# Mutating a nanobody against a bacterial pyrophosphokinase

The target is bacterial 2-amino-4-hydroxy-6-hydroxymethyldihydropteridine pyrophosphokinase.

Target sequence: MRPDDPVRAFVGLGGNEGDVEITLTEALWAVDALPQTSIRRQSAVYRTPAWGRTDQPDFLNAVVELQTRMVPRVLLDALMEIEQRFGRVRRAEDRWGPRVLDLDLLIYGEETLDEPGLNLPHPRLHERAFVLVPLAEIAPDLVVPGRGKVRDLLAAVDATGIEAIP

Starting nanobody, numbered sequentially along the chain: QVQLQESGGGLVQAGGSLRLSCAASGSTSNIVRRGWYRQAPGKLRELVAAIDTRGNTNYADSVKGRFTISRDNAKNTVYLQMNSLKAEDTAVYYCNAKTRVGVEFDHYWGQGTQVTVSS

Structure prediction before any mutation:
Amino acid sequence: MRPDDPVRAFVGLGGNEGDVEITLTEALWAVDALPQTSIRRQSAVYRTPAWGRTDQPDFLNAVVELQTRMVPRVLLDALMEIEQRFGRVRRAEDRWGPRVLDLDLLIYGEETLDEPGLNLPHPRLHERAFVLVPLAEIAPDLVVPGRGKVRDLLAAVDATGIEAIP
Amino acid sequence: QVQLQESGGGLVQAGGSLRLSCAASGSTSNIVRRGWYRQAPGKLRELVAAIDTRGNTNYADSVKGRFTISRDNAKNTVYLQMNSLKAEDTAVYYCNAKTRVGVEFDHYWGQGTQVTVSS
């Protein structure tokens, strides 16, 4: 069932393999082209330390705010299709390795969902400075269901080493 | 603030060509992307082609190799050259301009022009 009015949704983008800035740019075009969906706000691109494997390139991360009439599962499936287009294969043994493109559904309106493969708000969002820094740039006063205001969540994490790139 | 004027639609035989035009006027300095979308009866509007201020382009898979978007900066006009047209290309085609101010984007739309491809 599609909502009658568009819903605000937030998507995290990241990658550290290949021409990452080009990859993020192309992914943003694909996201903005989704049915009944448009990008309303976009953060700068931020450089973040690689997680889990310190011998890898730093990650580039951004967050976008969407207006969408796609329901959460349909939006998630569409985001996964975009990831696959850029060659991402989700395998357990590679979860810490280099990433061409990650797209994460972070928040969908006021929804709180805990379903197979679909957890909203994203369960680790409040702990991740590489999400909170760009999210706070575009929506500092957003209340994350069950967690509080983005500005406050950012103040509670260590954002050392995360810097916007030109 | 941005006004978009479309032209060039019509009826064409399968295998034929059409060229759509979209002139922009008004507050055009914030435009970061121009594009074409289409909507067939009973379907959702979908991106066909887009071009940004650096000249980078993006095309729907269904039109790659057949359609070409181009820009004439002096006329604030974008074009969609549609070759090897198929019945499934029949739709209302809308031109679009995307603007950016700070972190915020807006979309502006033309009125739409009908393209009908007969077999």

All structures and binding effects here are computed predictions, not measurements.

## Mutant 1

Q: With the starting nanobody as our template, what do V103→Q and F105→D in CDR3 do?

A: They are predicted to be severely damaging. In the template, V103 rests against target R41, E137 and I138, while F105 lies along target I39 through Q42. The mutant cannot be placed reliably, perhaps because polar side chains replace this packing poorly.

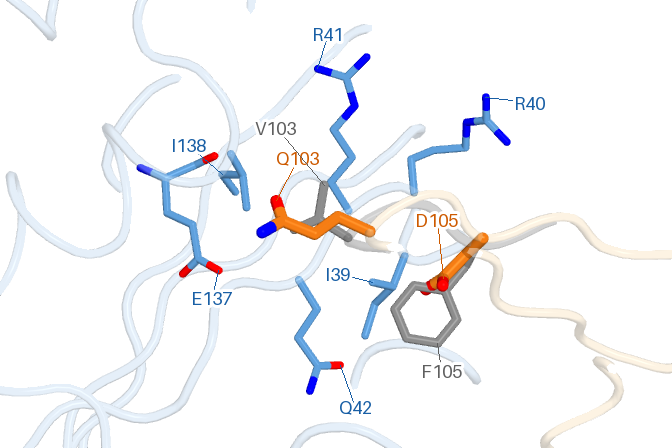
F105→D and V103→Q, overlaid on the template's pose, with old side chains gray, new ones orange and target I39–Q42, E137 and I138 blue. Throughout, dashed lines are the polar contacts of just the one model drawn; a bond that most other predictions lack is treated as absent in the text.

## Mutant 2

Q: What happens with R33→G in CDR1 and R100→N in CDR3?

A: The pair is predicted to be tolerated, without gain, so the template stays. Position 33 gives up packing on target W29 and a salt bridge to target D32, and position 100 loses its hydrogen bond to the target's Q42 backbone. Binder K98 now meets W29, which may compensate.

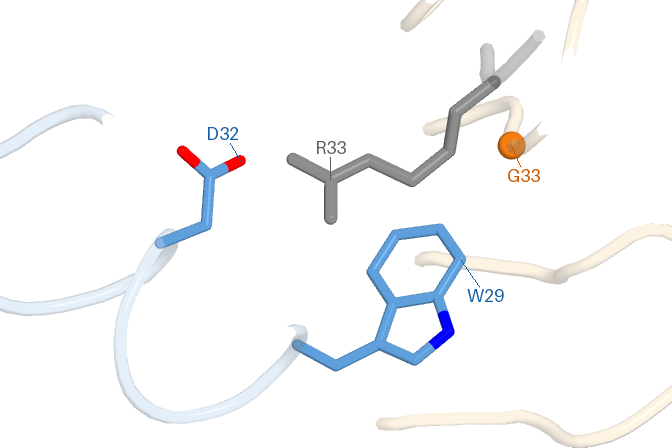
R33→G beside target W29 and D32.

## Mutant 3

Q: How about two histidines, N58→H in CDR2 and R100→H?

A: Predicted binding is much weaker. The original residues contact target W29 and Q42, respectively, but the mutant has no dependable pose. Since R100 was just replaced without net cost, losing its hydrogen bond seems an insufficient explanation.

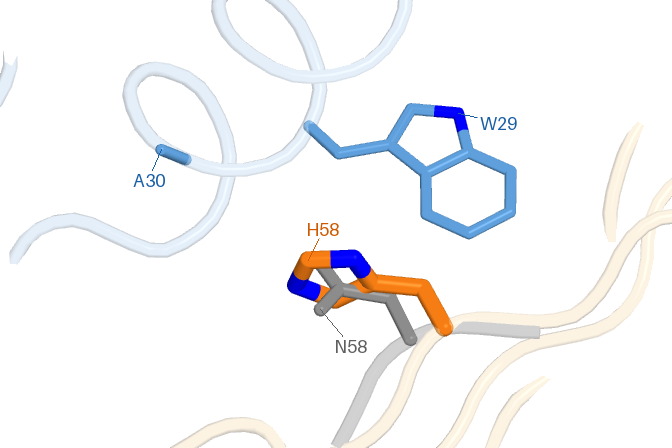
N58→H near target W29 and A30.

## Mutant 4

Q: R100→K and E104→D both preserve charge. What do you expect?

A: They are predicted to be highly damaging. In the template, R100 bonds to target Q42 and E104 forms a salt bridge with target R41. Side-chain reach may matter, but without a trustworthy mutant pose the cause stays open.

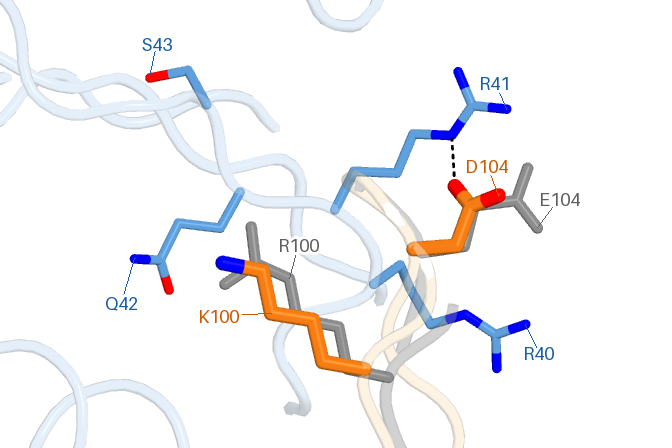
E104→D and R100→K alongside target R40–S43.

## Mutant 5

Q: What follows from R34→M in CDR1 and T57→S in CDR2?

A: Predicted binding is stronger, and this becomes the template. Position 34 makes no consistent target contact before or after, and position 57 only grazes target W29 in both. The contacts do not explain the gain.

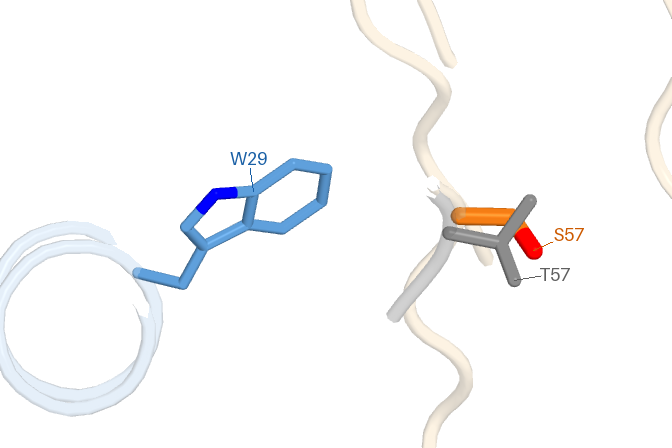
T57→S next to target W29.

## Mutant 6

Q: How do N58→Y and, in CDR3, H107→D fare?

A: They are predicted to be advantageous, and both enter the template. Where N58 touched target W29, tyrosine also reaches target A33. Position 107 trades a hydrogen bond with target D32 for a glancing contact with target S38. An aromatic ring plausibly suits the nonpolar helix surface, though either mutation could be responsible.

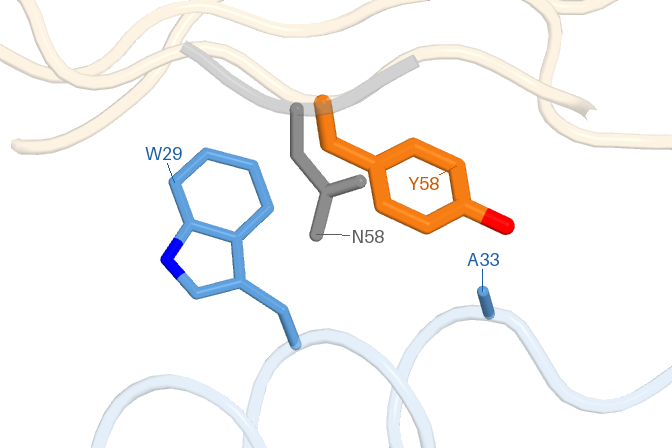
N58→Y with target W29 and A33.

## Mutant 7

Q: What do E104→W and F105→Q do?

A: Predicted binding is far weaker, so the template stands. W104 still lies against target R41 but cannot form the salt bridge. Q105 keeps the backbone hydrogen bond to target R40 and adds a bond to target Q42, yet its packing shrinks to target I39 alone. Lost charge pairing and lost packing may both contribute.

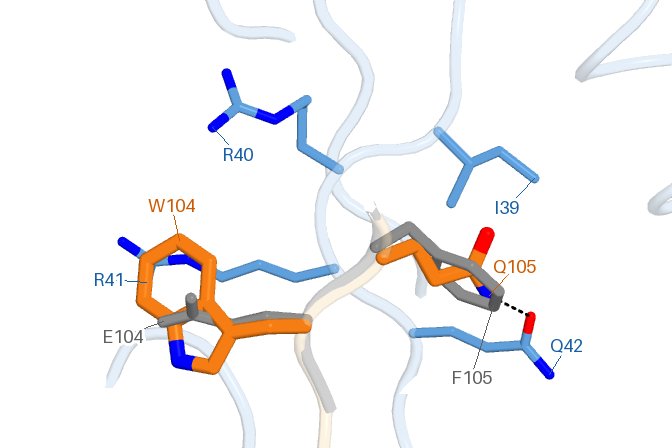
F105→Q and E104→W beside target I39–Q42.

## Mutant 8

Q: Suppose we combine D52→S in CDR2 with F105→S and D106→E?

A: The combination is predicted to be damaging. Position 52 still touches target W29, but little S105 retains only R40 from the target stretch that phenylalanine covered. Position 106 loses its salt bridge to R40, and binder R100 its bond to target Q42. Removing the ring may loosen the surrounding loop.

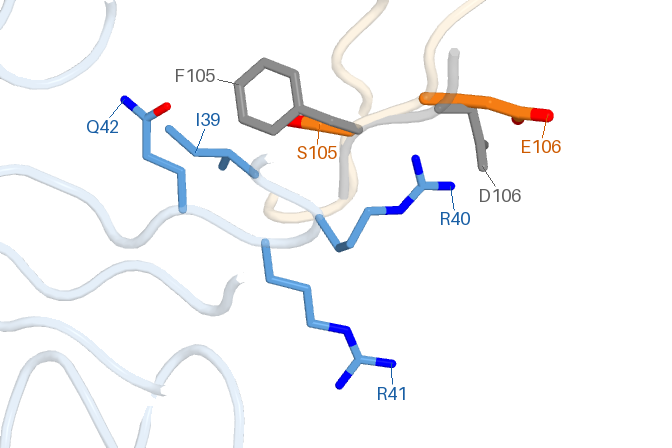
F105→S and D106→E near target I39–Q42.

## Mutant 9

Q: And R33→M with F105→Y and D106→E?

A: This set is predicted to be advantageous and is carried into the template. Y105 keeps phenylalanine's contacts, reaches target W29, and adds hydrogen bonds with target R40 and Q42. M33 stays against W29 without the salt bridge to target D32, while E106 preserves the bridge to R40. Binder K98 also gains contact with W29 as A50 and D52 lose it. Tyrosine's ring and hydroxyl offer a plausible explanation, although its share is not isolated.

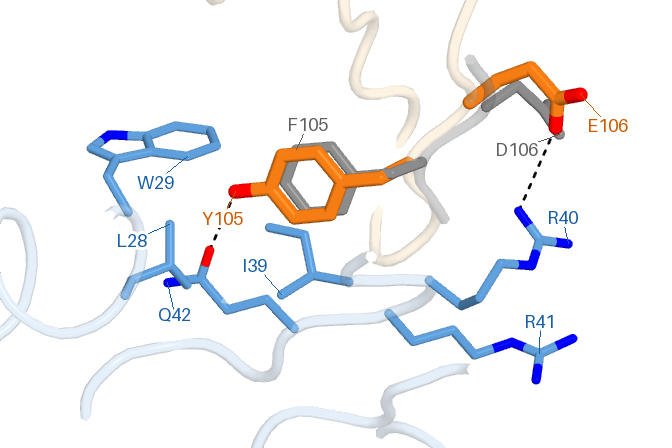
F105→Y and D106→E with target L28, W29 and I39–Q42.

## Mutant 10

Q: What is the effect of R100→E and Y105→G?

A: Predicted binding is much weaker, and no reliable complex emerges. Both template residues hydrogen-bond to target Q42. Glycine removes the ring spanning target W29 and the I39–Q42 strand, while glutamate reverses the charge at 100; either could unsettle CDR3.

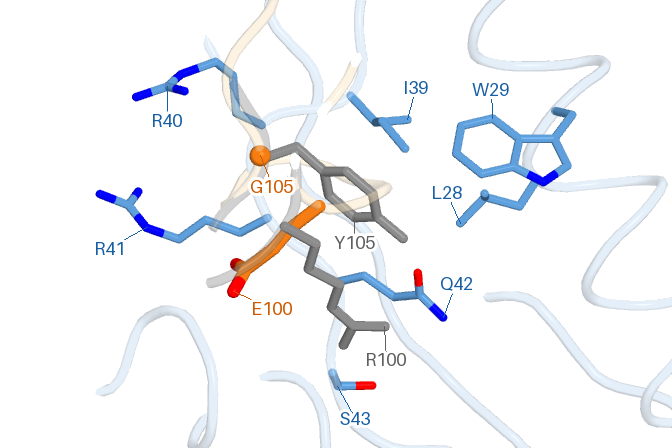
Y105→G and R100→E overlaid on the template's pose, near target W29 and I39–S43.

## Mutant 11

Q: Where do Y58→F and D107→S take us?

A: To weaker predicted binding. The pose shifts: F58 touches target I22 as well as W29, and S107 hydrogen-bonds to target D32. Meanwhile, binder L44 and L47 change partners, and V103 leaves target R41. The new contacts apparently fail to offset the rearrangement.

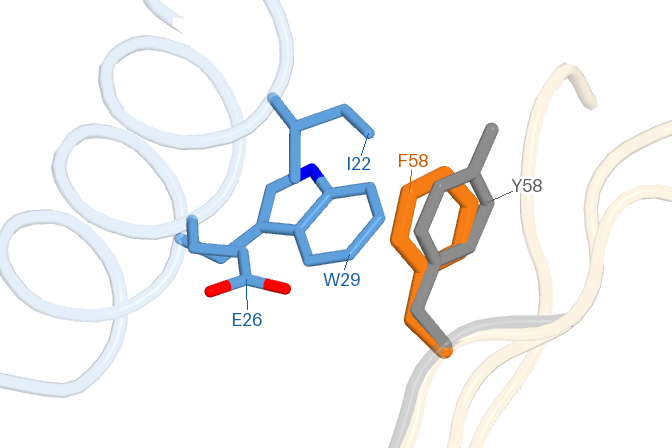
Y58→F near target I22, E26 and W29, with the template overlaid on the new pose.

## Mutant 12

Q: What about K98→R, V103→A and Y105→D, all in CDR3?

A: They are predicted to be severely damaging, leaving no credible pose. Template K98 touches target W29 and pairs with target D32. Arginine keeps that charge in a different shape, while the other mutations strip packing surface from 103 and 105. Their effects cannot be separated.

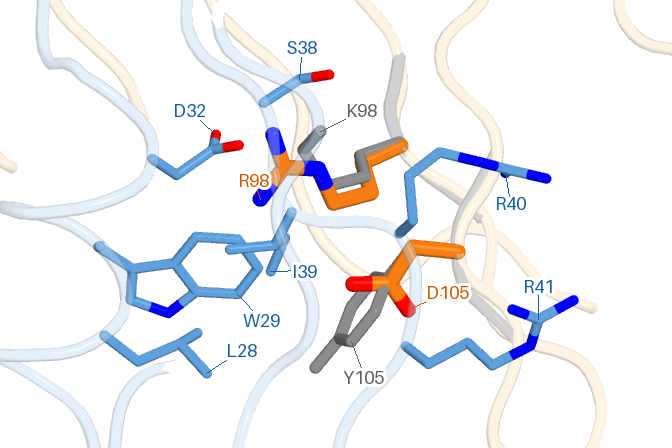
Y105→D and K98→R overlaid on the template's pose, near target W29, D32 and S38–R41.

## Mutant 13

Q: How does R100→V behave alongside Y105→G?

A: Predicted binding is far weaker, with the pose unresolved. Neither new side chain can hydrogen-bond to target Q42 as the old ones do. Glycine at 105 has now fared badly with different partners, which points toward the missing ring, though both mutants also lack R100.

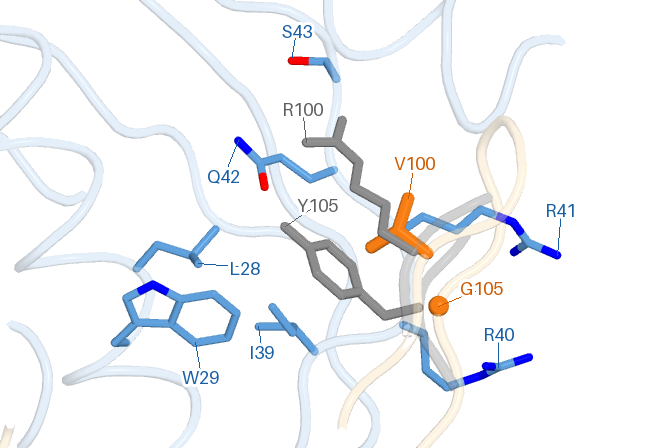
Y105→G and R100→V overlaid on the template's pose, beside target W29 and I39–S43.

## Mutant 14

Q: What would you guess for Y58→K and Y105→I?

A: The pair is predicted to be damaging. K58 still touches target W29 but brings its positive charge near target R85. I105 keeps much of the strand packing, yet loses target W29, R41 and the hydrogen bond to Q42. Repulsion and reduced coverage are both plausible costs.

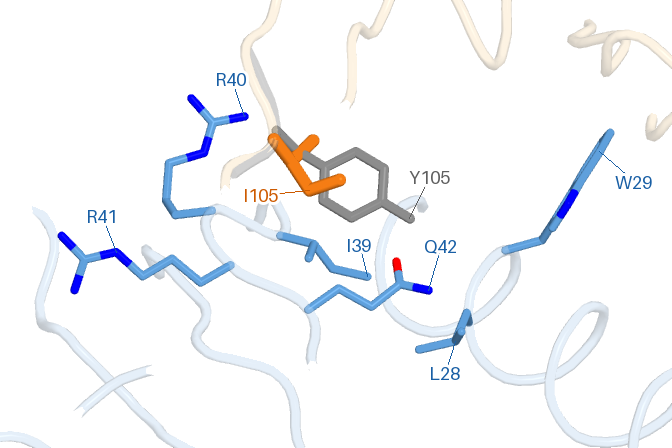
Y105→I with target L28, W29 and I39–Q42.

## Mutant 15

Q: What happens with R100→Y and Y105→F?

A: Predicted binding is weaker. F105 packs against the same target residues as tyrosine, and Y100 still bonds to the target's Q42 backbone. However, both positions lose their hydrogen bonds to the Q42 side chain, and 105 loses its extra bond with target R40. This suggests that polar contacts add something beyond packing.

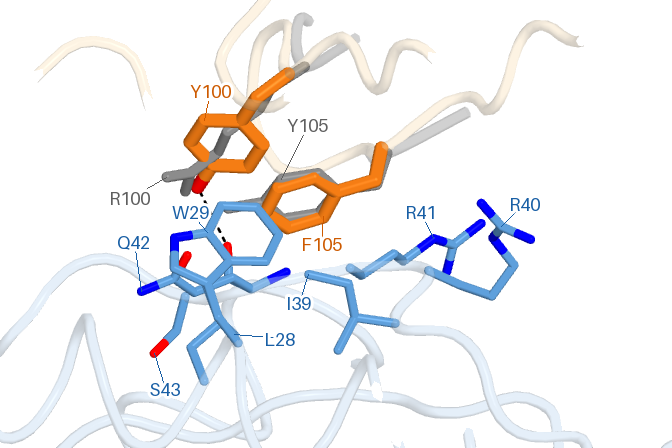
Y105→F and R100→Y near target W29 and I39–S43.

## Mutant 16

Q: How do two acids, V103→E and Y105→D, perform?

A: They are predicted to be highly damaging, and the mutant's placement is uncertain. Target R40 and R41 might seem to invite acids, but V103 and Y105 pack against this strand, with V103 also touching target E137 and I138. Burying charge here, especially near E137, is probably costly.

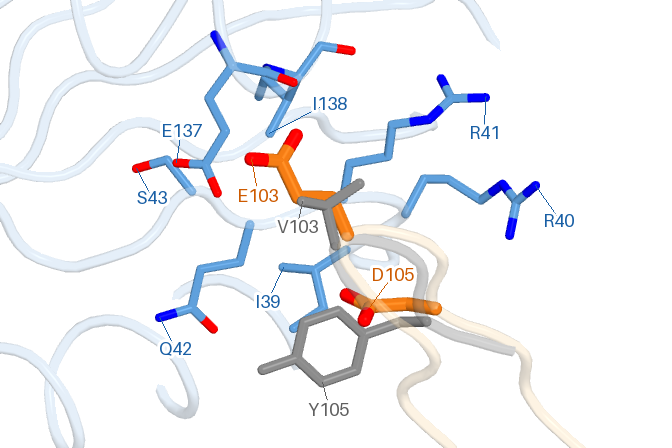
Y105→D and V103→E overlaid on the template's pose, with target I39–S43, E137 and I138.

## Mutant 17

Q: What do K98→M and Y105→M bring?

A: Much weaker predicted binding, with no convincing pose. Methionine can reproduce neither K98's salt bridge to target D32 nor Y105's hydrogen bond to target Q42. Hydrophobic bulk alone seems insufficient at one or both positions.

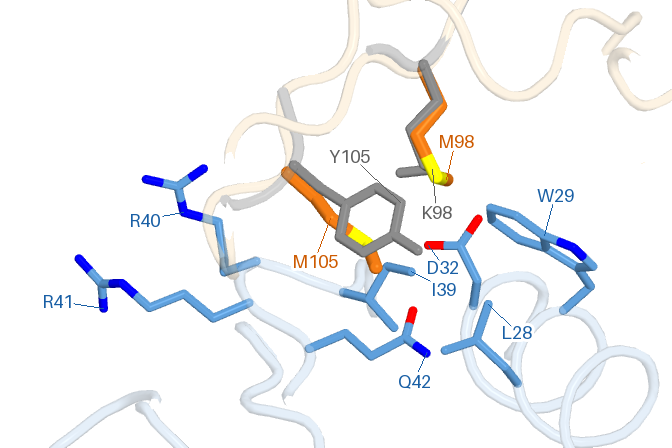
Y105→M and K98→M overlaid on the template's pose, near target W29, D32 and I39–Q42.

## What this target wants from a binder

The best design is mutant 9, predicted to bind far more strongly than the starting nanobody. It carries R33→M, R34→M, T57→S, N58→Y, F105→Y, D106→E and H107→D.

Its sequence is: QVQLQESGGGLVQAGGSLRLSCAASGSTSNIVMMGWYRQAPGKLRELVAAIDTRGNSYYADSVKGRFTISRDNAKNTVYLQMNSLKAEDTAVYYCNAKTRVGVEYEDYWGQGTQVTVSS

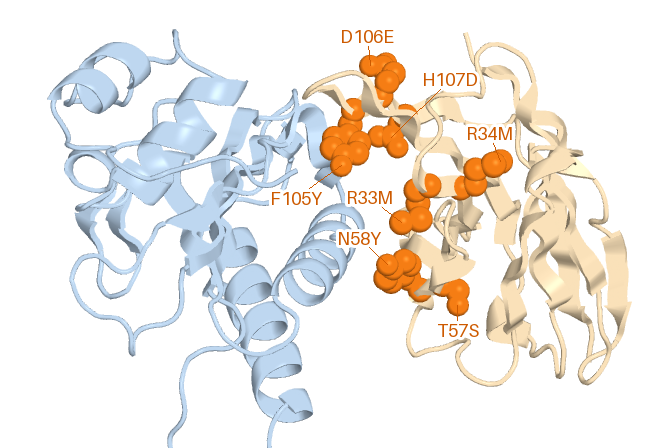
The final complex, with the target pale blue, the binder pale orange and mutated side chains as orange spheres.

The predictions favor a CDR3 that runs along the target's I39–Q42 strand, making backbone hydrogen bonds through binder positions 103 and 105. Tyrosine looks best at 105, where it covers the strand, reaches target W29 and bonds to Q42. At 103, nonpolar valine packs against target R41, E137 and I138.

Around this core, the favored design pairs binder K98 with target D32, E104 with target R41, and an acid at 106 with target R40. Binder R100 hydrogen-bonds to Q42, although one early mutant tolerates its loss. On the target helix, W29 is covered by binder V32, M33, Y58 and K98, suggesting a preference for nonpolar surface. The binder's framework leucines, L44 and L47, meet target Q36 and A33.

The predictions disfavor mutants that remove the aromatic ring at 105, put polar residues at 103 or lysine at 58, or replace K98 or E104, even with the same charge. Because every mutant combines mutations, these preferences for individual positions remain inferences.